# Changing a minibinder against an adhesin domain-containing protein

The target was an adhesin domain-containing protein from the Cyanobacteriota/Melainabacteria group, possibly just one domain of it.

Target sequence: MQISRINSYSTPIIANKNTTKIARIDNNKIKADTVQFSGSNAKTEKVENTEGSFANQKFNVSCSTTLTKRTLKGAVGDTNFSICNNGKFLKSNTLTGNVNGKDINLTIKESIFSKKIVGDIGGEPVDLKASESWGGYNIKGKFKDKDINVKLDSKFVGYKLSSDNMSLRIKNKKLFGNDIKVEGTYNEDPELIPLLLDAVYNLQEEEMIMALVIA

Starting minibinder, 93 residues: ESDLEARATLNYLRMFLTDQLRKEQASANPDQDLIDVIKNIIAAAEDTLASGRYAESPVIVELDPEKDEAYVYSGGVLLVIDEDDKLSFVDLN

Backbone model:
């Protein structure tokens, strides 16, 4: 009941339901186990399913997370998708999956104040840069020879995604939960939906981690 | 577990209000009553974070996801954080 969200102004902010469970596990498992990787530790997976609306379209998503991965799988209206963020929060990570039969093959490279998102969706080039702004990110670049200029804003309650062709309010029932409802209008390319959703889930997880570690 | 969530909530609120305090203090027309309310809530949150006694927290955060608002109860004051992060408050006593 007293759970909240945070604004971030300098580093990527993380959103995650897994953080609560990871924190308990971390208290018991930070014993420097040995191994930089154990197959059994990689299996600490959480799955959350959400149904609702996305800009007046039927929306469902399964969000599966581990310490290093987030997979979103579901649909917005007639747009079916899966997207796996592998190596989330690392300096270099990948987004792979599918949207309406088209393969998603993206690499994210982090710098101090920005992320470069490059690769393709269905062979169409993606060249985006997510730059930190006050309370969120500005995501700019090109997809299918069209300019992309999306603003992702973190609010105390929820998030806003906006562009010339989109105005969305992302609502959570809990400050750090993955149960979301999306209201507004969406007239951007449907193939961007999984990328934008991953960005929102990623920002929420970043914010939760910051809230847990800064004290 | 619920302590961990309460800690995250109080830190999130504290960080948000610290930023809002700086903005209000720097504004052309600062509202000193709002500044005092924000400072008191931050102090109460910091005291709870330091003590670790989250079940006894004098700061309570409630969400209204239908309105995209948050309500912070502390010290006889209700602080409202609206959908655009604009702050207002009501003295309950």
């Amino acid at each position: 009941m007293q759970i909240s969200r945070i604004n971030s102004y300098s580093t990527p902010i993380i959103a995650n339901k897994n953080t609560t469970k990871i924190a308990r596990i971390d208290n018991n498992k930070i014993k420097a186990d040995t191994v930089q990787f154990s197959g059994s530790n990689a299996k600490t997976e959480k799955v959350e399913n959400t149904e609702g609306s996305f800009a007046n379209q039927k929306f469902n998503v399964s969000c599966s997370t581990t310490l290093t991965k987030r997979t979103l799988k579901g649909a917005v209206g007639d747009t079916n998708f899966s997207i796996c963020n592998n190596g989330k929060f690392l300096k270099s990570n990948t987004l792979t999956g599918n949207v309406n039969g088209k393969d998603i093959n993206l690499t994210i490279k982090e710098s101090i104040f920005s992320k470069k998102i490059v690769g393709d969706i269905g062979g169409e080039p993606v060249d985006l840069k997510a730059s930190e702004s006050w309370g969120g990110y500005n995501i700019k670049g090109k997809f299918k020879d069209k300019d992309i200029n999306v603003k992702l804003d973190s609010k105390f309650v929820g998030y806003k995604l906006s562009s010339d062709n989109m105005s969305l309010r992302i609502k959570n029932k809990k400050l750090f939960g993955n149960d979301i409802k999306v209201e507004g209008t969406y007239n951007e390319d449907p193939e961007l939906i999984p990328l934008l959703l991953d960005a929102v889930y990623n920002l929420q997880e970043e914010e939760m981690i910051m809230a847990l570690v800064i004290a | 577990e619920s302590d961990l969530e309460a800690r995250a909530t109080l830190n999130y609120l504290r960080m948000f209000l610290t930023d809002q305090l700086r903005k209000e203090q720097a504004s052309a027309n600062p509202d000193q009553d709002l500044i005092d309310v924000i400072k008191n809530i931050i102090a109460a949150a910091e005291d709870t974070l330091a003590s670790g006694r989250y079940a006894e927290s004098p700061v309570i955060v409630e969400l209204d996801p239908e309105k995209d608002e948050a309500y912070v109860y502390s010290g006889g004051v209700l602080l409202v954080i609206d959908e655009d992060d604009k702050l207002s408050f009501v003295d309950l006593n």

Every structure and binding effect described here was computed rather than measured.

The site combined greasy target loop residues (Phe156, Leu175, Phe176), a helix end around Ala211 and Leu212, and basic residues including Lys160, Arg169 and Lys171. The binder laid its first helix across the hydrophobic parts and met the basic ones with acidic loops. Below, changed residues always belong to the binder, and their contact partners to the target.

## Y12K/K67L/D84E/V90E

Tyr12, in the first helix, touched Phe156, Leu175 and Phe176 and hydrogen-bonded to the backbone of Lys155 and Phe156. Loop residue Asp84 paired with Lys160, while Lys67 and Val90 had no lasting contacts.

Against the starting design, these changes raised predicted affinity, making this the current lead. Lys12 kept the packing and the Phe156 bond, and Glu84 reached both Lys155 and Lys160. The longer acid may have helped, although no change was isolated.

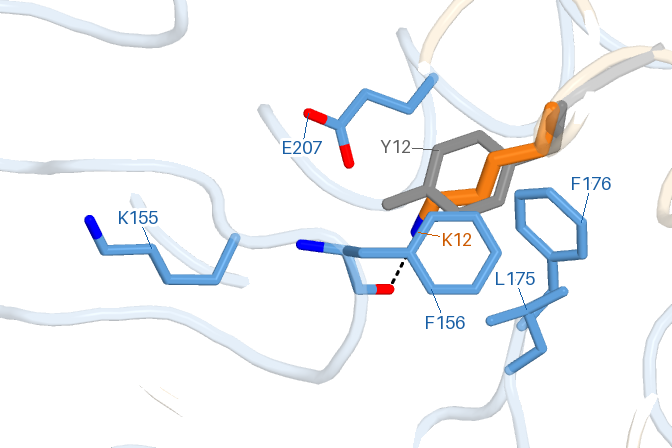
Y12K, with the old binder laid onto the new pose, shows the old side chain gray, the new one orange, and target residues including Phe156, Leu175 and Phe176 blue. Here and below, any dashes link polar atoms that lie close in one sampled model; only those that persist from model to model count as bonds in the text.

## N11F/L63W

Helical Asn11 hydrogen-bonded to the backbone of Ala211 and Ile214, and strand residue Leu63 rested against Lys174 and Leu175.

This design was predicted to come out behind the current lead. Phe11 touched Met210, Ala211 and Ala215, and Trp63 added Val157 and a bond to the Asn172 backbone. The extra packing possibly failed to repay the loss of asparagine's hydrogen bonds.

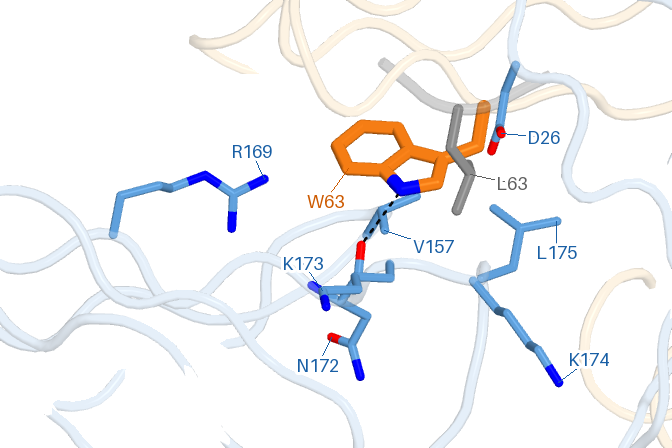
L63W is shown with target residues including Val157, Asn172, Lys174 and Leu175.

## E5S/N11M/R22I/L78I

Besides Asn11 with its backbone bonds, this design altered Glu5 and Leu78, which grazed Asp33 and Thr19 respectively, and Arg22, which had no steady partner.

The binder showed a large loss in predicted affinity. It adopted a different pose, with Met11 against Ala211, Ile214 and Ala215. Methionine cannot reproduce an amide's hydrogen bonds, which may have contributed.

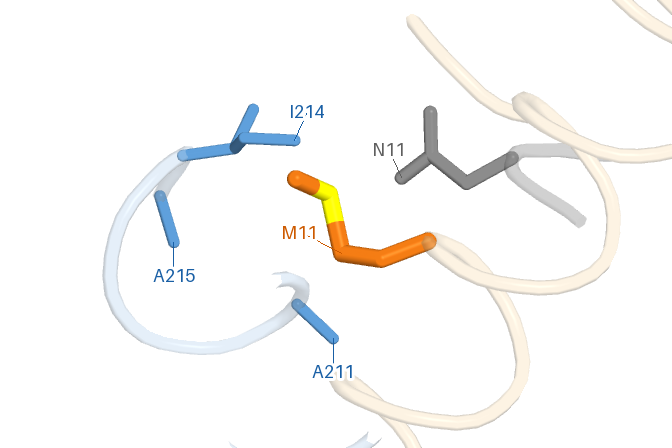
N11M is shown with target Ala211, Ile214 and Ala215.

## E5W/L78Q

Helical Glu5 and strand residue Leu78 made only glancing contacts.

In a word, the predicted effect was neutral, and the current lead stayed. Trp5 lay against Phe176 and Met208, while Gln78 had no stable contact. Added hydrophobic contact was apparently no guarantee of improvement.

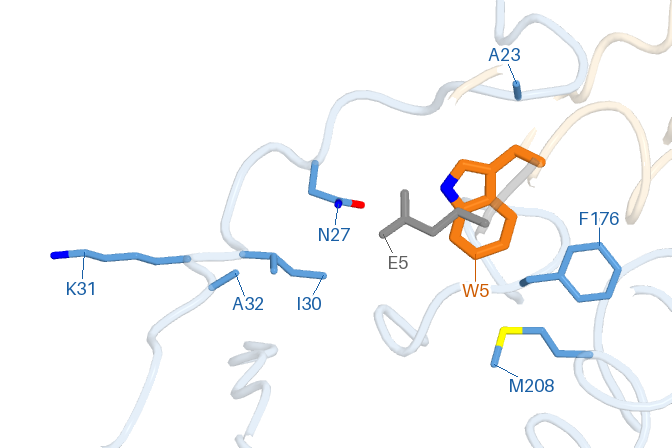
E5W is shown with target residues including Phe176 and Met208.

## R14Q/K23D/E62P/L92V

Helical Arg14 and Lys23 brushed Ile214 and Trp134 respectively. Strand residue Glu62 touched Ile25, and Leu92 had no regular partner.

Relative to the current lead, these changes sharply lowered predicted affinity. No reliable pose emerged, so contacts could not explain the result. Proline lacks a backbone NH and might have disturbed the strand.

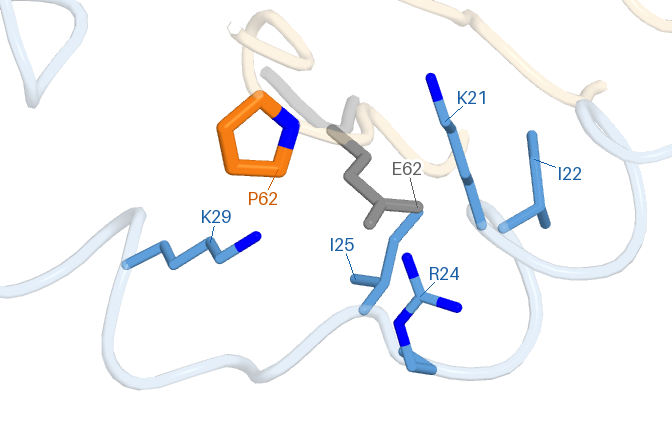
E62P, with the variant laid onto the earlier pose, is shown near target residues including Arg24 and Ile25.

## K12V/M15F

In the first helix, Lys12 spanned Phe156, Leu175 and Phe176, while Met15 touched Met210 and Ala211.

The pair was expected to finish far behind the current lead. Val12 retained only packing against Phe156, and Phe15 met Ile214. Short, branched valine probably lacked the reach, and it generally suits helices poorly.

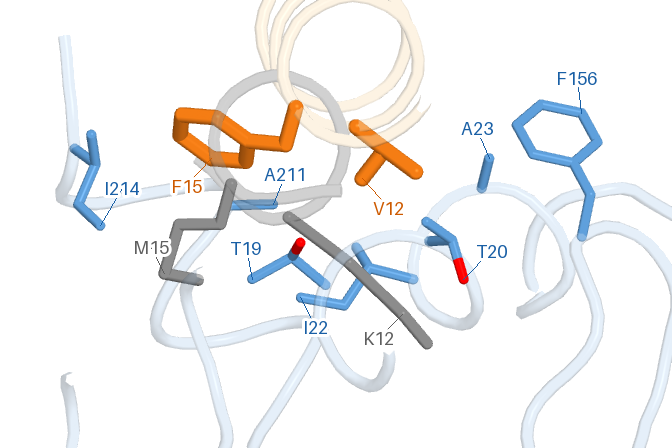
K12V/M15F is shown with target residues including Phe156, Ala211 and Ile214.

## K12Y/E84D/D85N/E90V

Lys12 and strand residue Asp85 both bonded to the Phe156 backbone. Glu84 paired with Lys155 and Lys160, and Glu90 skimmed Asn16.

After these changes, modelled affinity fell steeply. Tyr12 kept the packing without the hydrogen bond, Asp84 held only Lys160, Asn85 preserved its contacts, and Val90 had no steady ones. Weaker polar pairing was a plausible cause, but could not be assigned to one change.

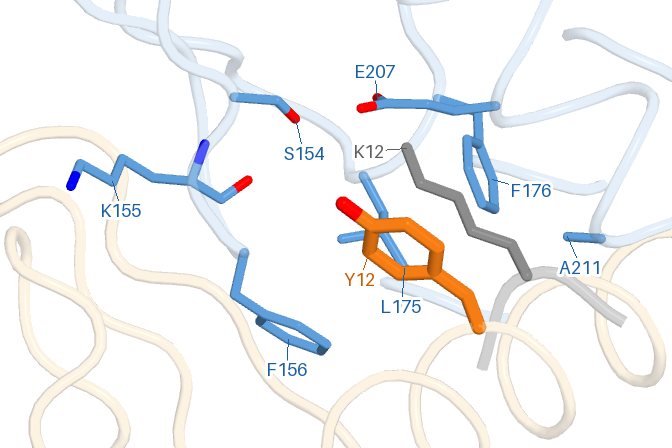
K12Y is shown with target residues including Phe156, Leu175 and Phe176.

## N11H/F16W

Asn11 gripped the backbone at the target's helix end, and helical Phe16 leaned on Phe156.

The computed verdict was much worse. Trp16 still touched Phe156, but His11 merely rested on Ile214, and binder Arg7 lost its bond to target Leu212. This suggested a loosened hold on the helix end.

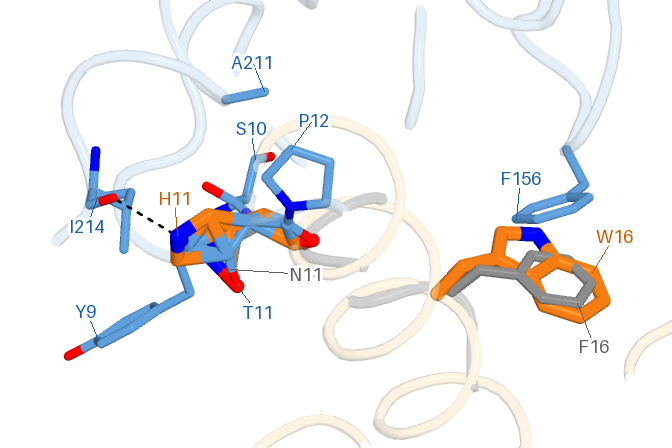
N11H/F16W, with the old binder laid onto the new pose, is shown near target residues including Phe156, Ala211 and Ile214.

## N11Y/K12V

Asn11 bonded to Ala211 and Ile214, while neighboring Lys12 reached the hydrophobic loops.

With the current lead as baseline, the pair greatly reduced predicted affinity. Tyr11 packed without hydrogen bonds, and Val12 scarcely reached Phe156. Two adjacent anchors seemed to have weakened together.

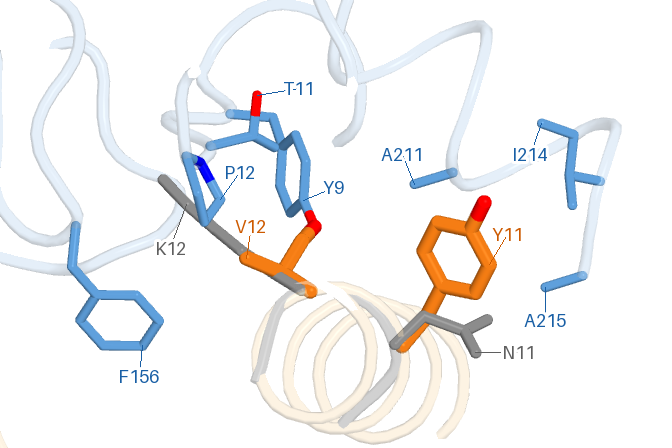
N11Y/K12V, with the old binder laid onto the new pose, is shown near target residues including Phe156, Ala211 and Ile214.

## D64S/E84D

Both positions lay in loops: Asp64 had no persistent contact, and Glu84 bridged to Lys155 and Lys160.

This design was predicted to come out ahead and became the current lead. Asp84 kept only Lys160, so the Lys155 bridge appeared dispensable. In the shifted pose, binder Met15, Leu63 and Leu67 gained target Ile214, Val157 and Lys171 respectively, which may explain the benefit.

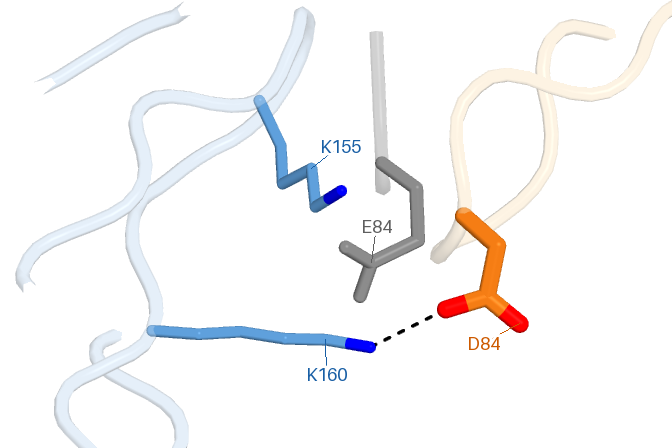
E84D is shown with target Lys155 and Lys160.

## M15I/D85A

Met15 touched Ile214, while Asp85 lay against Lys155 and bonded to the Phe156 backbone.

The binder suffered a large loss in computed affinity. Neither replacement held a steady contact, and binder Asp84 lost its bridge to target Lys160. Isoleucine probably lacked methionine's reach, and alanine's side chain cannot hydrogen-bond.

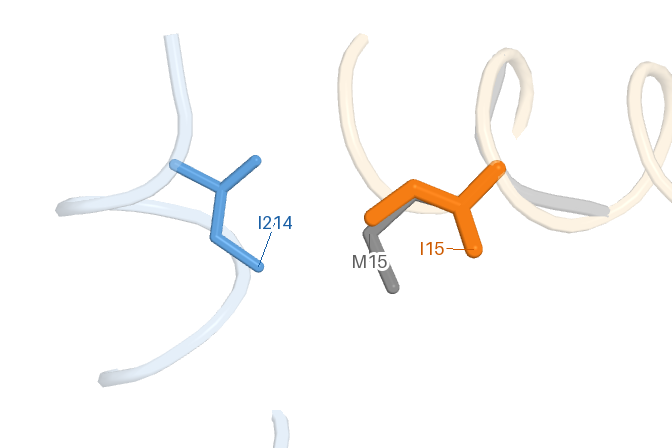
M15I, with the old binder laid onto the new pose, is shown beside target Ile214.

## D31N/Y71R

Neither loop residue Asp31 nor strand residue Tyr71 consistently touched the target.

In a word, the prediction was better, and this became the current lead. The replacements also stayed off the interface. Binder Glu83 and Asp84 gained contacts with target Arg169, while binder Lys12 lost its Phe156 hydrogen bond. The benefit was presumably indirect.

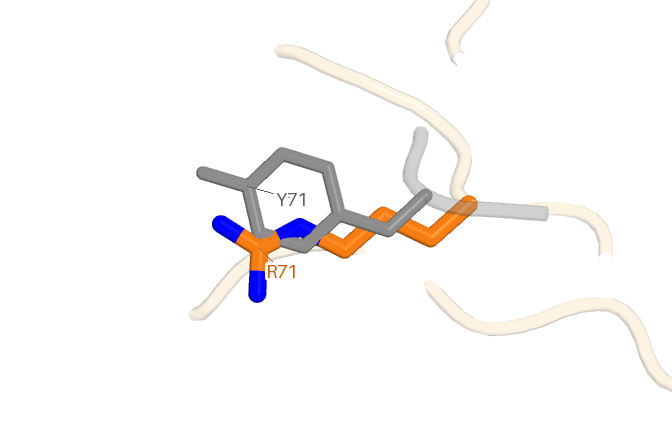
Y71R is shown with no target residue close enough to draw.

## F16M/V61A

Phe16 sat against Phe156, and strand residue Val61 just reached Leu175.

Compared with the current lead, the pair lowered predicted affinity greatly. Met16 still touched Phe156, but Ala61 had no lasting contact. Losing aromatic packing, or valine's support of the strand, could have been responsible.

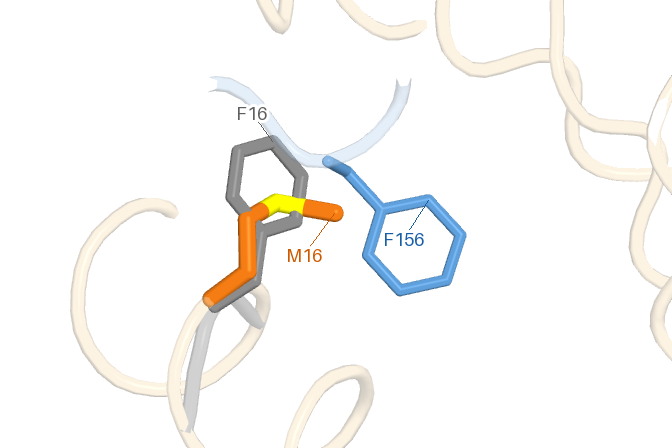
F16M, with the old binder laid onto the new pose, is shown beside target Phe156.

## N11L/E83D

Asn11 bonded to Ala211 and Ile214, and loop residue Glu83 held Arg169 through packing and a backbone hydrogen bond.

The design was expected to trail the current lead badly. Asp83 gained salt bridges to Arg169 and Lys171, but Leu11 only touched Ala211, and binder Arg7 lost its Leu212 bond. New charge pairs apparently could not replace the hydrogen bonds at the helix end.

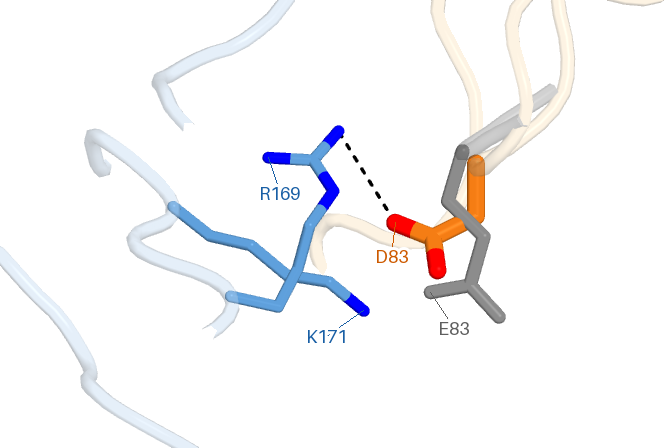
E83D, with the old binder laid onto the new pose, is shown beside target Arg169 and Lys171.

## N11Q/L67K

Asn11 made its usual backbone bonds, and loop residue Leu67 lay along Lys171 and Lys173.

After these changes, the binder lost predicted affinity. Gln11 touched Ala211 and Ile214 without bonding, suggesting that the amide's exact reach mattered. Lys67 lost steady contact, perhaps repelled by the target's lysines.

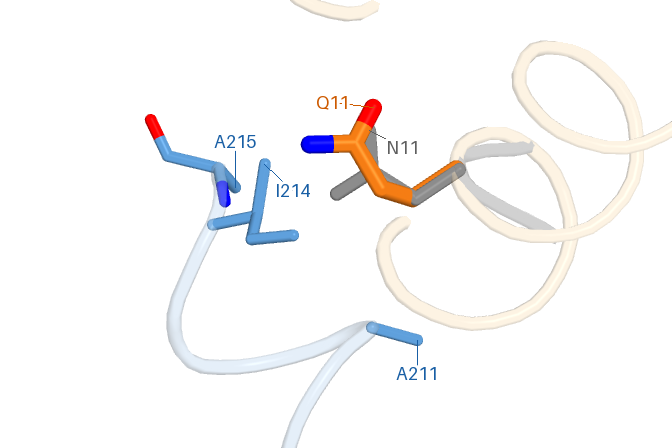
N11Q, with the old binder laid onto the new pose, is shown beside target Ala211, Ile214 and Ala215.

## L63P/A70S

In the strands, Leu63 touched Val157, Lys174 and Leu175, and Ala70 met Phe156.

The predicted result, in short, was worse. Ser70 kept its contact, but Pro63 lost Leu175, and the following binder loop lost contacts with target Lys171 and Lys173. Proline may have distorted that stretch.

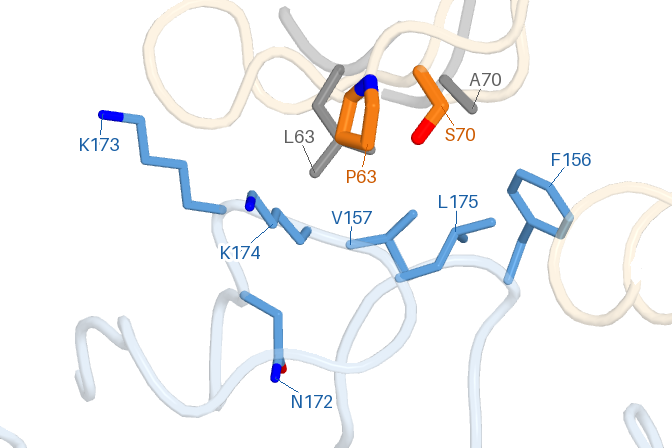
L63P/A70S is shown with target residues including Phe156, Val157, Lys174 and Leu175.

## The final design

The best design carried Y12K/D31N/D64S/K67L/Y71R/V90E, with position 84 back at aspartate. It was predicted to bind far better than the start, with a confidently modelled interface.

Final sequence: ESDLEARATLNKLRMFLTDQLRKEQASANPNQDLIDVIKNIIAAAEDTLASGRYAESPVIVELSPELDEARVYSGGVLLVIDEDDKLSFEDLN

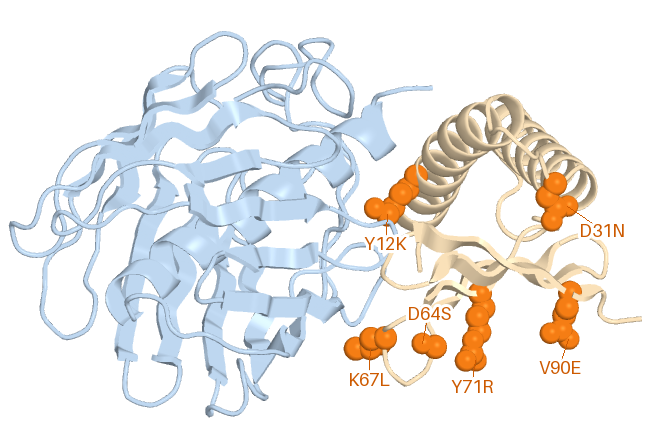
The final complex shows the target pale blue, the binder pale orange, and side chains that differ from the start as orange spheres.

## What this target wants from a binder

Because changes came in groups, preferences at single positions remain inferences. The predictions favored enclosing target Phe156 with binder Leu13, Phe16, Ala70 and Ile81, with Asp85 bonding to its backbone and a long Lys12 extending to target Leu175 and Phe176.

At the target's helix end, they favored backbone hydrogen bonds from binder Arg7 and Asn11, with flexible Met15 alongside. Every design that replaced Asn11 fell behind, even with glutamine. Near the target's basic residues, they favored binder leucines at 63 and 67 and acids at 83 to 85.

The predictions disfavored designs with branched Val12 or Ile15, prolines in the binder's first strand, or extra packing gained at the cost of Asn11's hydrogen bonds.